# Substitutions in an antibody Fv against fluoroacetyl-CoA thioesterase

Target, fluoroacetyl-CoA thioesterase from Actinomycetes (residues unprefixed): MKVQPGLSAEFRVEVGATDTAVAVGSGDVAVLATPRVVALAEHATVLALRGRLSSAQTSVGIEVSVRHRRPSPPGTVLTVAARLAEVDGPRLAFRVVVHDGDLPVADGTIRRTIVDRASFLARAGER

Starting Fv (heavy chain H: and light chain L:, each numbered sequentially): VH: QVQLVQSGAEVKKPGASVKVSCKAFGYTFTDYLIHWVRQAPGQGLEWVGWINPDDGNTNYAQKFQGRVTMTRDTSISTAYMELSRLRSDDTAVYYCARGDVITYIIDIWGQGTMVTVSS VL: DIQMTQSPSSVSASVGDRVTIACRASESIFTELNWYQQRPGKAPQLLIYAASTLQSGVPSRFSGSGSGTDFTLTINSLQPEDFATYYCQQSWSTELTFGGGTKLEIK

Predicted starting complex, target first:
Amino acid sequence: MKVQPGLSAEFRVEVGATDTAVAVGSGDVAVLATPRVVALAEHATVLALRGRLSSAQTSVGIEVSVRHRRPSPPGTVLTVAARLAEVDGPRLAFRVVVHDGDLPVADGTIRRTIVDRASFLARAGER
Amino acid sequence: QVQLVQSGAEVKKPGASVKVSCKAFGYTFTDYLIHWVRQAPGQGLEWVGWINPDDGNTNYAQKFQGRVTMTRDTSISTAYMELSRLRSDDTAVYYCARGDVITYIIDIWGQGTMVTVSS
Amino acid sequence: DIQMTQSPSSVSASVGDRVTIACRASESIFTELNWYQQRPGKAPQLLIYAASTLQSGVPSRFSGSGSGTDFTLTINSLQPEDFATYYCQQSWSTELTFGGGTKLEIK
């Protein structure tokens, strides 16, 4: 199958104590950390590509623009979704959303690029 | 002023093709999608597809696969939609419209082009 | 694809009335729902995007609400220029789909 606009994925996750701003060091309150929102949204983009890349390929994140609208205390069950909106050669742009039931929690754009796995890792070791 | 200006009305016979143009003004043409949406007389809106003018990539509604071709000429900021093997139920006003490349939200519409297919 | 169902198909109302129009998606579209107004003989115009955000220049008597599968457009205190057809449209899927429209007529 090809990588083209319309690929999507969705998953649910419960906010844990280790996901809070105080736990990850991004703030001093016990609600879902914005970096963890970004990680969850990025995970949805990875899931949207599952089975669509060759074994020699992977994708890497290159840009994140996410607005975190609503705090989520531990125990909150979130729905996280991504849709591939734009493909420009190896560069991919995803629309991402995070919801608590009907309540918007976050939304934005995540960009990834498809790379050759071996070449990418080799270049990461160079000075 | 941001606007989309379309070519004039067309009358065609069944089996022919039609090509409608859509010229963009007042914004960077390659930064937005161009959607095509049609409306048969007295009917609702029907999405035909979009083109990304930056790279020419297209996405067509399944109903139009194989009959529609969307192209663009970035040197004159113009998008085109060609519909082939016309039938009488293709009679409609055809709109071009500008949309965001990520959210797909359509914010600006052309004035529409009436295409009449009659024997 | 995602089917969008609007109700009612038409409504008759008077200037000053409050009107609500419903739109339902066949599966969750989160808040990726837009509303358009089409006056007779004119191109559609964007009223509301992302379920509840008013487009620039749209009067505050228009409002949108909803998330998931169920959405509502509300017009408070109808004005003569509001008599038009209204369409909802989802933009979550790459194959965009419109509702069937709701024609708002003067009583």
């Amino acid at each position: 199958m090809k990588v083209q606009p319309g690929l999507s994925a969705e998953f649910r996750v419960e906010v844990g104590a280790t996901d809070t701003a105080v736990a990850v060091g991004s703030g001093d309150v016990a609600v879902l950390a914005t970096p963890r929102v970004v990680a969850l949204a990025e995970h949805a983009t990875v899931l949207a590509l599952r089975g669509r890349l060759s074994s020699a390929q992977t994708s890497v994140g290159i840009e994140v623009s996410v607005r975190h609208r609503r705090p989520s205390p531990p125990g909150t069950v979130l729905t996280v979704a991504a849709r591939l909106a734009e493909v420009d050669g190896p560069r991919l742009a995803f629309r991402v959303v995070v919801h608590d039931g009907d309540l918007p929690v976050a939304d934005g754009t995540i960009r990834r690029t498809i790379v050759d796995r071996a070449s990418f890792l080799a270049r990461a070791g160079e000075r | 002023q941001v606007q989309l200006v379309q070519s004039g009305a067309e009358v065609k016979k069944p089996g022919a093709s039609v090509k409608v143009s859509c010229k963009a003004f007042g914004y960077t043409f390659t930064d937005y999608l161009i959607h095509w949406v049609r409306q048969a007389p007295g009917q609702g809106l029907e999405w035909v597809g979009w083109i990304n003018p930056d790279d020419g990539n297209t996405n067509y509604a399944q109903k139009f696969q194989g009959r529609v071709t969307m192209t663009r000429d970035t040197s004159i900021s113009t998008a085109y939609m060609e519909l082939s093997r016309l039938r009488s139920d293709d009679t409609a006003v055809y709109y071009c419209a500008r949309g965001d490349v990520i959210t797909y939200i359509i914010d600006i519409w052309g004035q529409g082009t009436m295409v009449t297919v009659s024997s | 694809d995602i089917q969008m169902t609007q109700s009612p198909s038409s409504v008759s109302a008077s200037v000053g009335d409050r009107v609500t129009i419903a739109c339902r998606a066949s599966e969750s579209i989160f808040t990726e729902l837009n509303w358009y107004q089409q006056r007779p003989g004119k191109a559609p115009q964007l009223l509301i995007y992302a379920a509840s955000t008013l487009q620039s220049g749209v009067p505050s008597r228009f409002s949108g609400s909803g998330s998931g599968t169920d959405f509502t457009l509300t017009i408070n205190s109808l004005q003569p220029e509001d008599f038009a057809t209204y369409y909802c449209q989802q933009s979550w899927s790459t194959e965009l789909t419109f509702g069937g429209g709701t024609k708002l007529e003067i009583k």

All structures, and all judgments of whether binding rises, falls or holds, are computed rather than measured.

## H:I102L

H:I102, in CDR-H3, touches target A85, R95 and T109. Is predicted binding diminished with leucine here?

Result: Yes, greatly. Leucine keeps T109 and a backbone hydrogen bond to R83 but loses A85 and R95, suggesting that shape matters beyond hydrophobicity. The starting design remains the current lead.

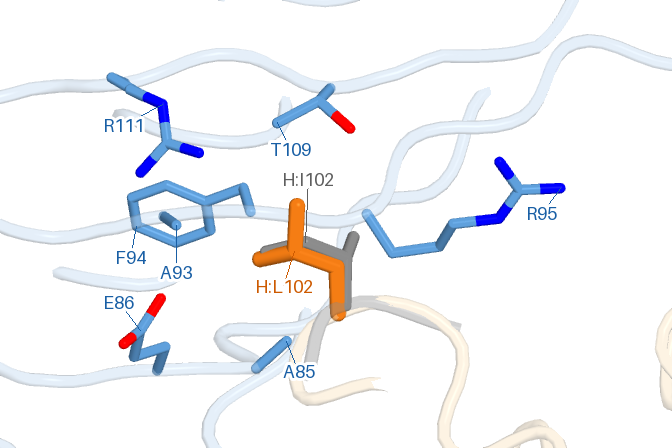
H:I102L, with the old side chain gray, the new one orange, and target residues including A85, R95 and T109 blue. The close-ups each come from a single predicted structure, whose polar contacts are dashed; the text follows the consensus of the predictions, so the two can differ.

## L:T94S and L:E95Q

In CDR-L3, L:T94 rests against P5 and G6, while L:E95 has no consistent partner. Would these substitutions make binding worse or better?

Result: Better, by prediction, and both enter the current lead. Serine only grazes the target and glutamine stays unengaged, although L:W92 gains contact with R95. The contacts do not clearly explain the improvement.

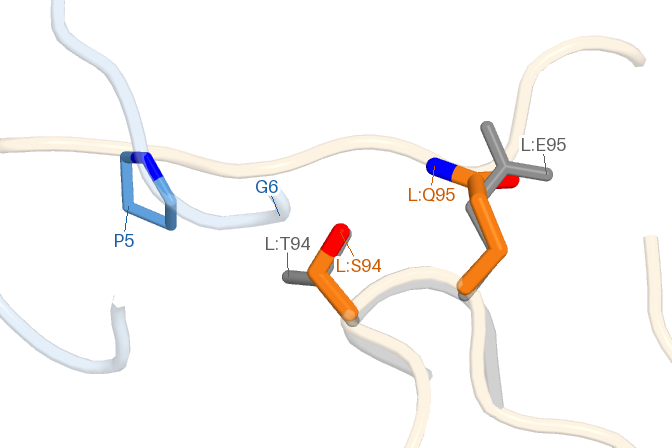
L:T94S and L:E95Q with target P5 and G6.

## H:I102D and L:F30Y

H:I102 meets A85, R95 and T109; L:F30, in CDR-L1, covers T79, A81, V97 and H99. Is this mutant likely to gain or lose affinity?

Result: A large loss is predicted. The binder shifts, with aspartate hydrogen-bonding to S65 and tyrosine to E10. Putting charge in isoleucine's place may be costly, but this mutant cannot separate the substitutions.

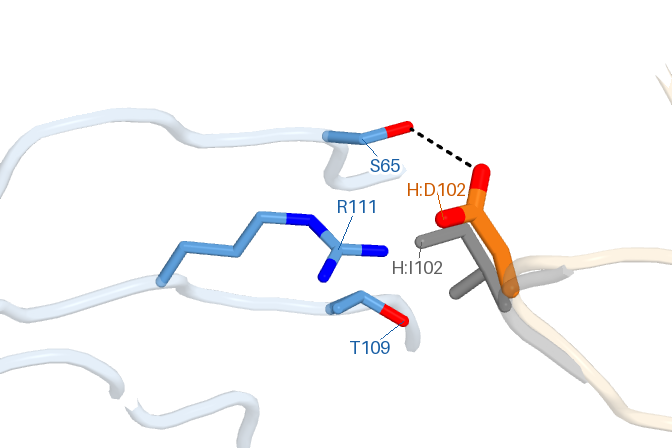
H:I102D with target S65, T109 and R111, the old binder overlaid on the new pose.

## H:I102D and L:E32L

Both original residues contact R95, with L:E32 forming a salt bridge from CDR-L1. Is modelled binding diminished in this mutant?

Result: Yes, sharply. The pose shifts again, aspartate bonds to S65, and leucine lies against R95 and V97. These contacts apparently cannot replace isoleucine's fit and the charge pair.

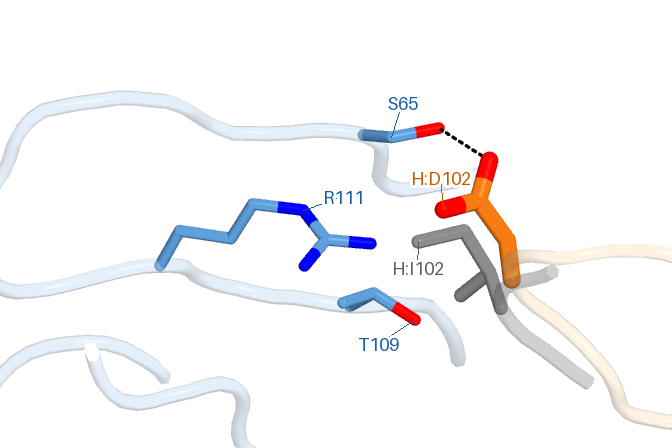
H:I102D beside target S65, T109 and R111, with the old binder superimposed on the new pose.

## L:E32W

L:E32 pairs with the positive R95. Hypothetically, would tryptophan make binding worse or better?

Result: Far worse in the prediction, which cannot place the binder reliably. The missing negative charge, the added bulk or both may be responsible.

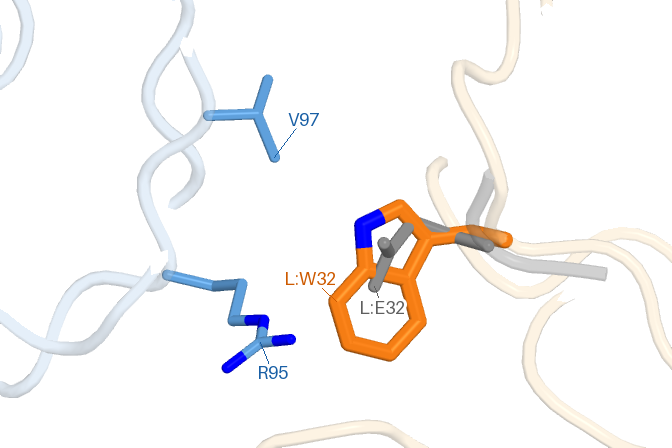
L:E32W with target R95 and V97.

## L:F30I and L:W92D

L:F30 shares A81 and V97 with L:W92 of CDR-L3, which also touches A82, R83 and R95. Should this mutant gain or lose affinity?

Result: It is expected to lose heavily. No dependable binding geometry emerges, plausibly because both rings covering a nonpolar patch on the target's strands are gone.

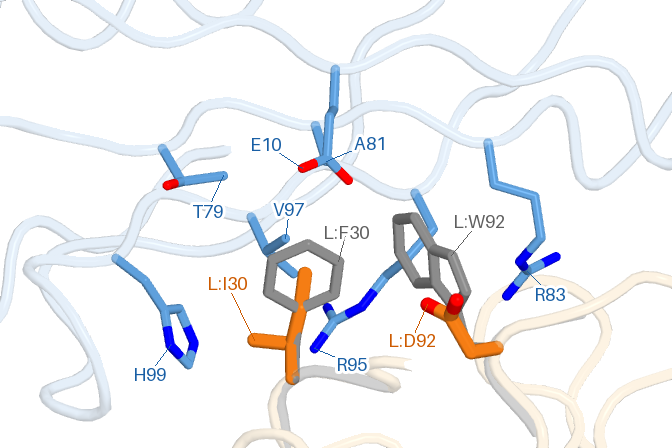
L:F30I and L:W92D overlaid on the earlier pose, with target A81, R83, V97 and H99.

## L:F30Y

L:F30 contacts T79, A81, V97 and H99. Is binding diminished by tyrosine alone?

Result: No; predicted binding is enhanced, and L:F30Y joins the current lead. The ring keeps A81, V97 and H99, while a new hydrogen bond to E10 probably supplies the gain. This implicates H:I102D in the loss seen when the two are combined.

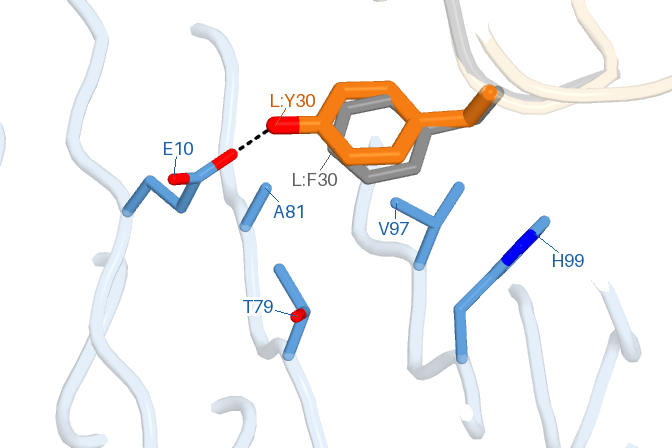
L:F30Y with target E10, A81, V97 and H99.

## H:N52R

H:N52, in CDR-H2, hydrogen-bonds to E86. Would arginine make binding worse or better?

Result: Neither, as modelled, so asparagine stays. Arginine forms a salt bridge with E86, but the cost of desolvating and ordering its long side chain may cancel the benefit.

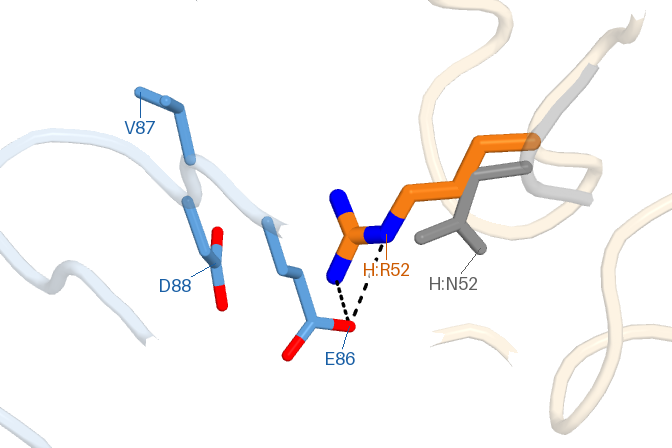
H:N52R with target E86, V87 and D88.

## H:I102K and L:T31S

H:I102 sits against A85, R95 and T109, while L:T31 of CDR-L1 brushes H99 and P104. Is affinity likely to rise or fall?

Result: It is predicted to fall steeply. Serine keeps the marginal contacts. Lysine reaches A93 and T109 but approaches the positive R111, and L:W92 loses R95. Repulsion and poorer packing are plausible causes.

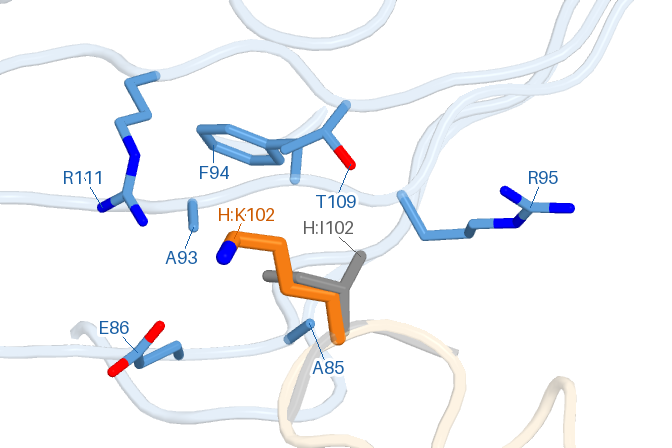
H:I102K with target A93, R95, T109 and R111.

## H:N52R and L:S93D

H:N52 bonds to E86, and L:S93 of CDR-L3 skims R83. Is computed binding diminished in this mutant?

Result: No, it is about the same, and neither substitution is kept. Arginine pairs with E86 and bonds to the V87 backbone. Aspartate still only skims R83, perhaps too loosely for its charge to help.

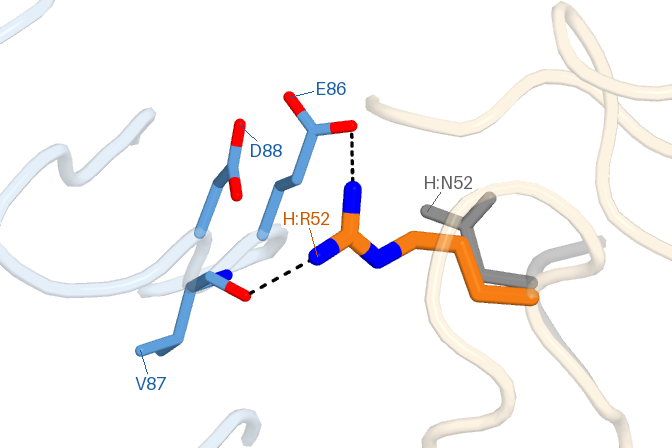
H:N52R beside target E86, V87 and D88.

## L:Y30W and L:S93A

L:Y30 hydrogen-bonds to E10, while L:S93 has little contact beyond a brush with R83. Would these substitutions make binding worse or better?

Result: Worse, by prediction. Alanine remains peripheral. Tryptophan covers T79, A81, V97 and H99 but lacks the E10 bond, and framework residue L:S67 loses its packing against D102. Those losses probably outweigh the larger ring.

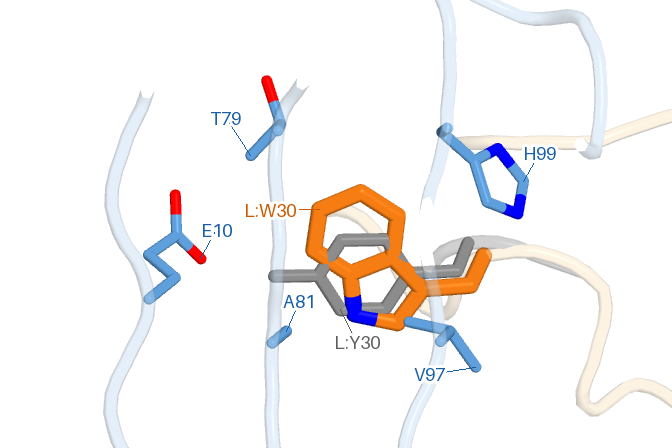
L:Y30W with target E10, T79, V97 and H99.

## H:Y104I and L:Y30N

H:Y104, in CDR-H3, lies against R83 and A85 and bonds to the A85 backbone; L:Y30 engages E10, A81, V97 and H99. Is this mutant likely to gain or lose affinity?

Result: A large loss is expected, and the binder's placement becomes uncertain. The smaller side chains presumably cannot match tyrosine's combination of reach, flat surface and hydroxyl, though their separate effects are unknown.

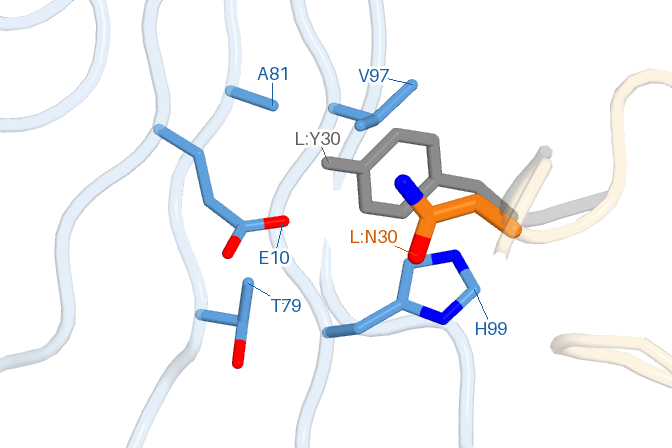
L:Y30N overlaid on the earlier pose, with target E10, A81, V97 and H99.

## H:D54K and H:D55N

Both CDR-H2 aspartates sit near D88, which is also negative. Is binding diminished when they are replaced?

Result: No; modelled binding is enhanced, and both substitutions enter the current lead. Lysine forms salt bridges with E86 and D88, and asparagine hydrogen-bonds to D88 and the V87 backbone. Exchanging repulsion for attraction probably explains the gain, even though H:I102 loses A85.

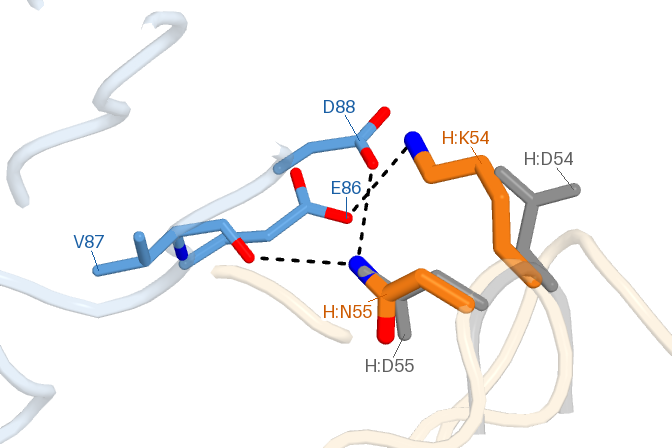
H:D54K and H:D55N with target E86, V87 and D88.

## H:I102H and L:S91Q

H:I102 now rests on R95 and T109, and L:S91 of CDR-L3 makes a backbone hydrogen bond to R83. Would this mutant bind worse or better?

Result: Worse, as computed. Glutamine preserves the backbone bond. Histidine bonds to E86 and touches A93 and T109, but neither it nor L:W92 lies against R95, which may account for the decline.

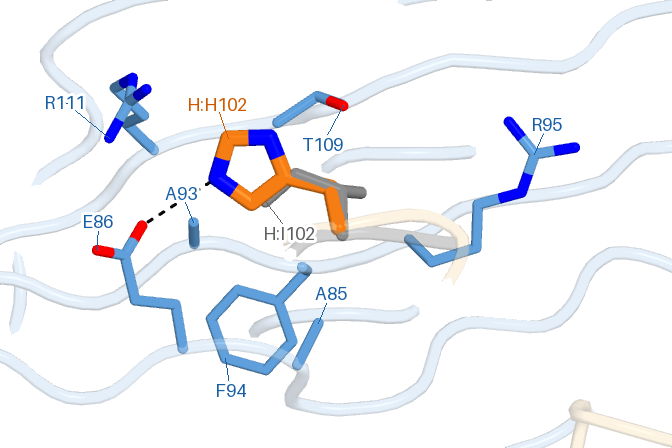
H:I102H with target E86, A93, R95 and T109.

## L:Y30H and L:S91W

L:Y30 bonds to E10, and L:S91 to R83. Should affinity rise or fall with these substitutions?

Result: Predicted affinity falls a long way. Histidine bonds to E10 and H99, while tryptophan meets R95 and gives up the R83 bond. L:W92 loses R95, and L:S67 and H:N55 lose bonds to the D102 and V87 backbones, suggesting that added bulk disturbs the wider fit.

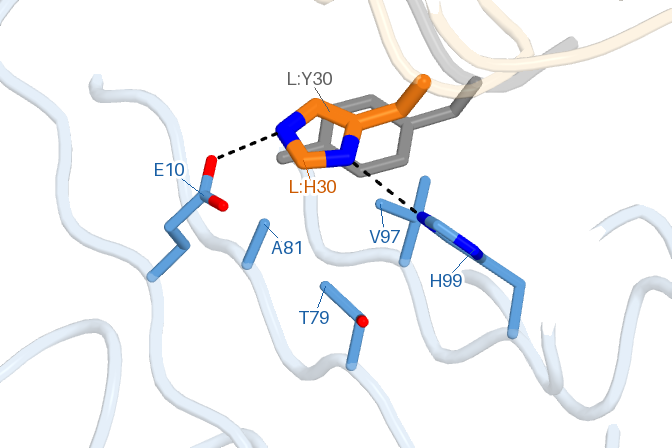
L:Y30H with target E10, A81, V97 and H99.

## H:K54Y and H:V101K

H:K54 pairs with E86 and D88, and H:V101 of CDR-H3 touches E86. Is predicted binding diminished in this mutant?

Result: No, it holds about level, and the current lead is unchanged. Tyrosine leans on D88 while H:K101 forms a salt bridge with E86, so the new positive charge may compensate for the one removed.

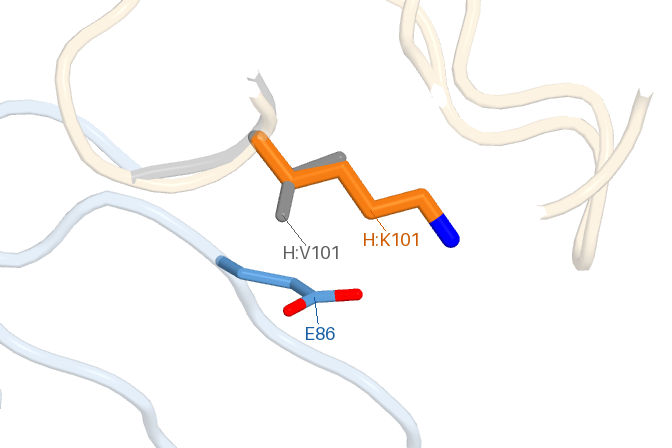
H:V101K with target E86.

## L:Y30V and L:W92I

Together these aromatics span E10, A81, A82, R83, R95, V97 and H99. Would branched aliphatic side chains make binding worse or better?

Result: Far worse, by prediction. Valine retains only H99, and isoleucine only the backbone bond to R83. Hydrophobicity seems insufficient without the breadth of the rings.

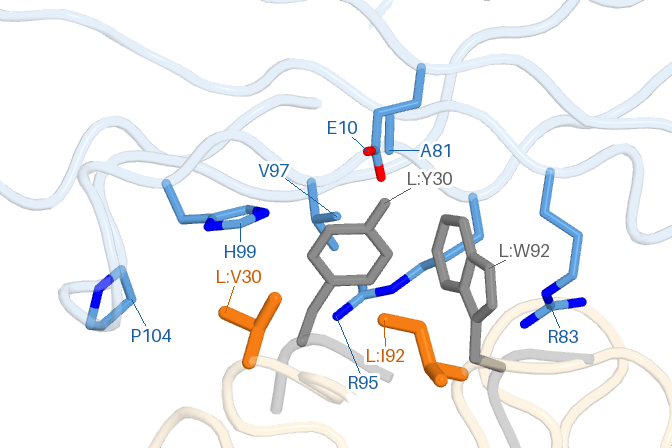
L:Y30V and L:W92I with target A81, R83, V97 and H99.

## What the target wants from a binder

The best design overall carries H:D54K, H:D55N, L:F30Y, L:T94S and L:E95Q. It is predicted to bind far better than the start, with a confidently modelled interface.

Its sequence: VH: QVQLVQSGAEVKKPGASVKVSCKAFGYTFTDYLIHWVRQAPGQGLEWVGWINPKNGNTNYAQKFQGRVTMTRDTSISTAYMELSRLRSDDTAVYYCARGDVITYIIDIWGQGTMVTVSS VL: DIQMTQSPSSVSASVGDRVTIACRASESIYTELNWYQQRPGKAPQLLIYAASTLQSGVPSRFSGSGSGTDFTLTINSLQPEDFATYYCQQSWSSQLTFGGGTKLEIK

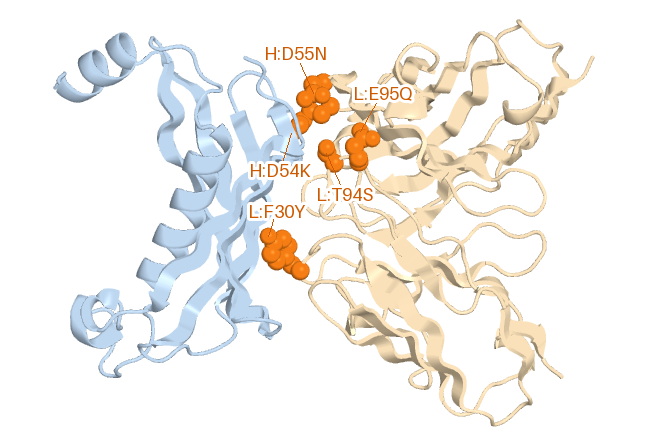
The final complex, with the target pale blue, the binder pale orange and the substituted side chains as orange spheres.

The predictions favor aromatic cover over A81 and V97, supplied by L:W92 and by L:Y30, which also reaches E10. They favor L:E32 opposite R95 and isoleucine at H:102, where even leucine fares poorly. Paired substitutions also support keeping H:Y104 and a small residue at L:91. Near E86 and D88, positive or neutral polar side chains such as H:K54 and H:N55 are preferred, although an added salt bridge from H:52 brings no clear gain.

The predictions argue against acids beside D88, charged residues at H:102, leucine or tryptophan in place of L:E32, and trading the interface's aromatic rings for smaller side chains.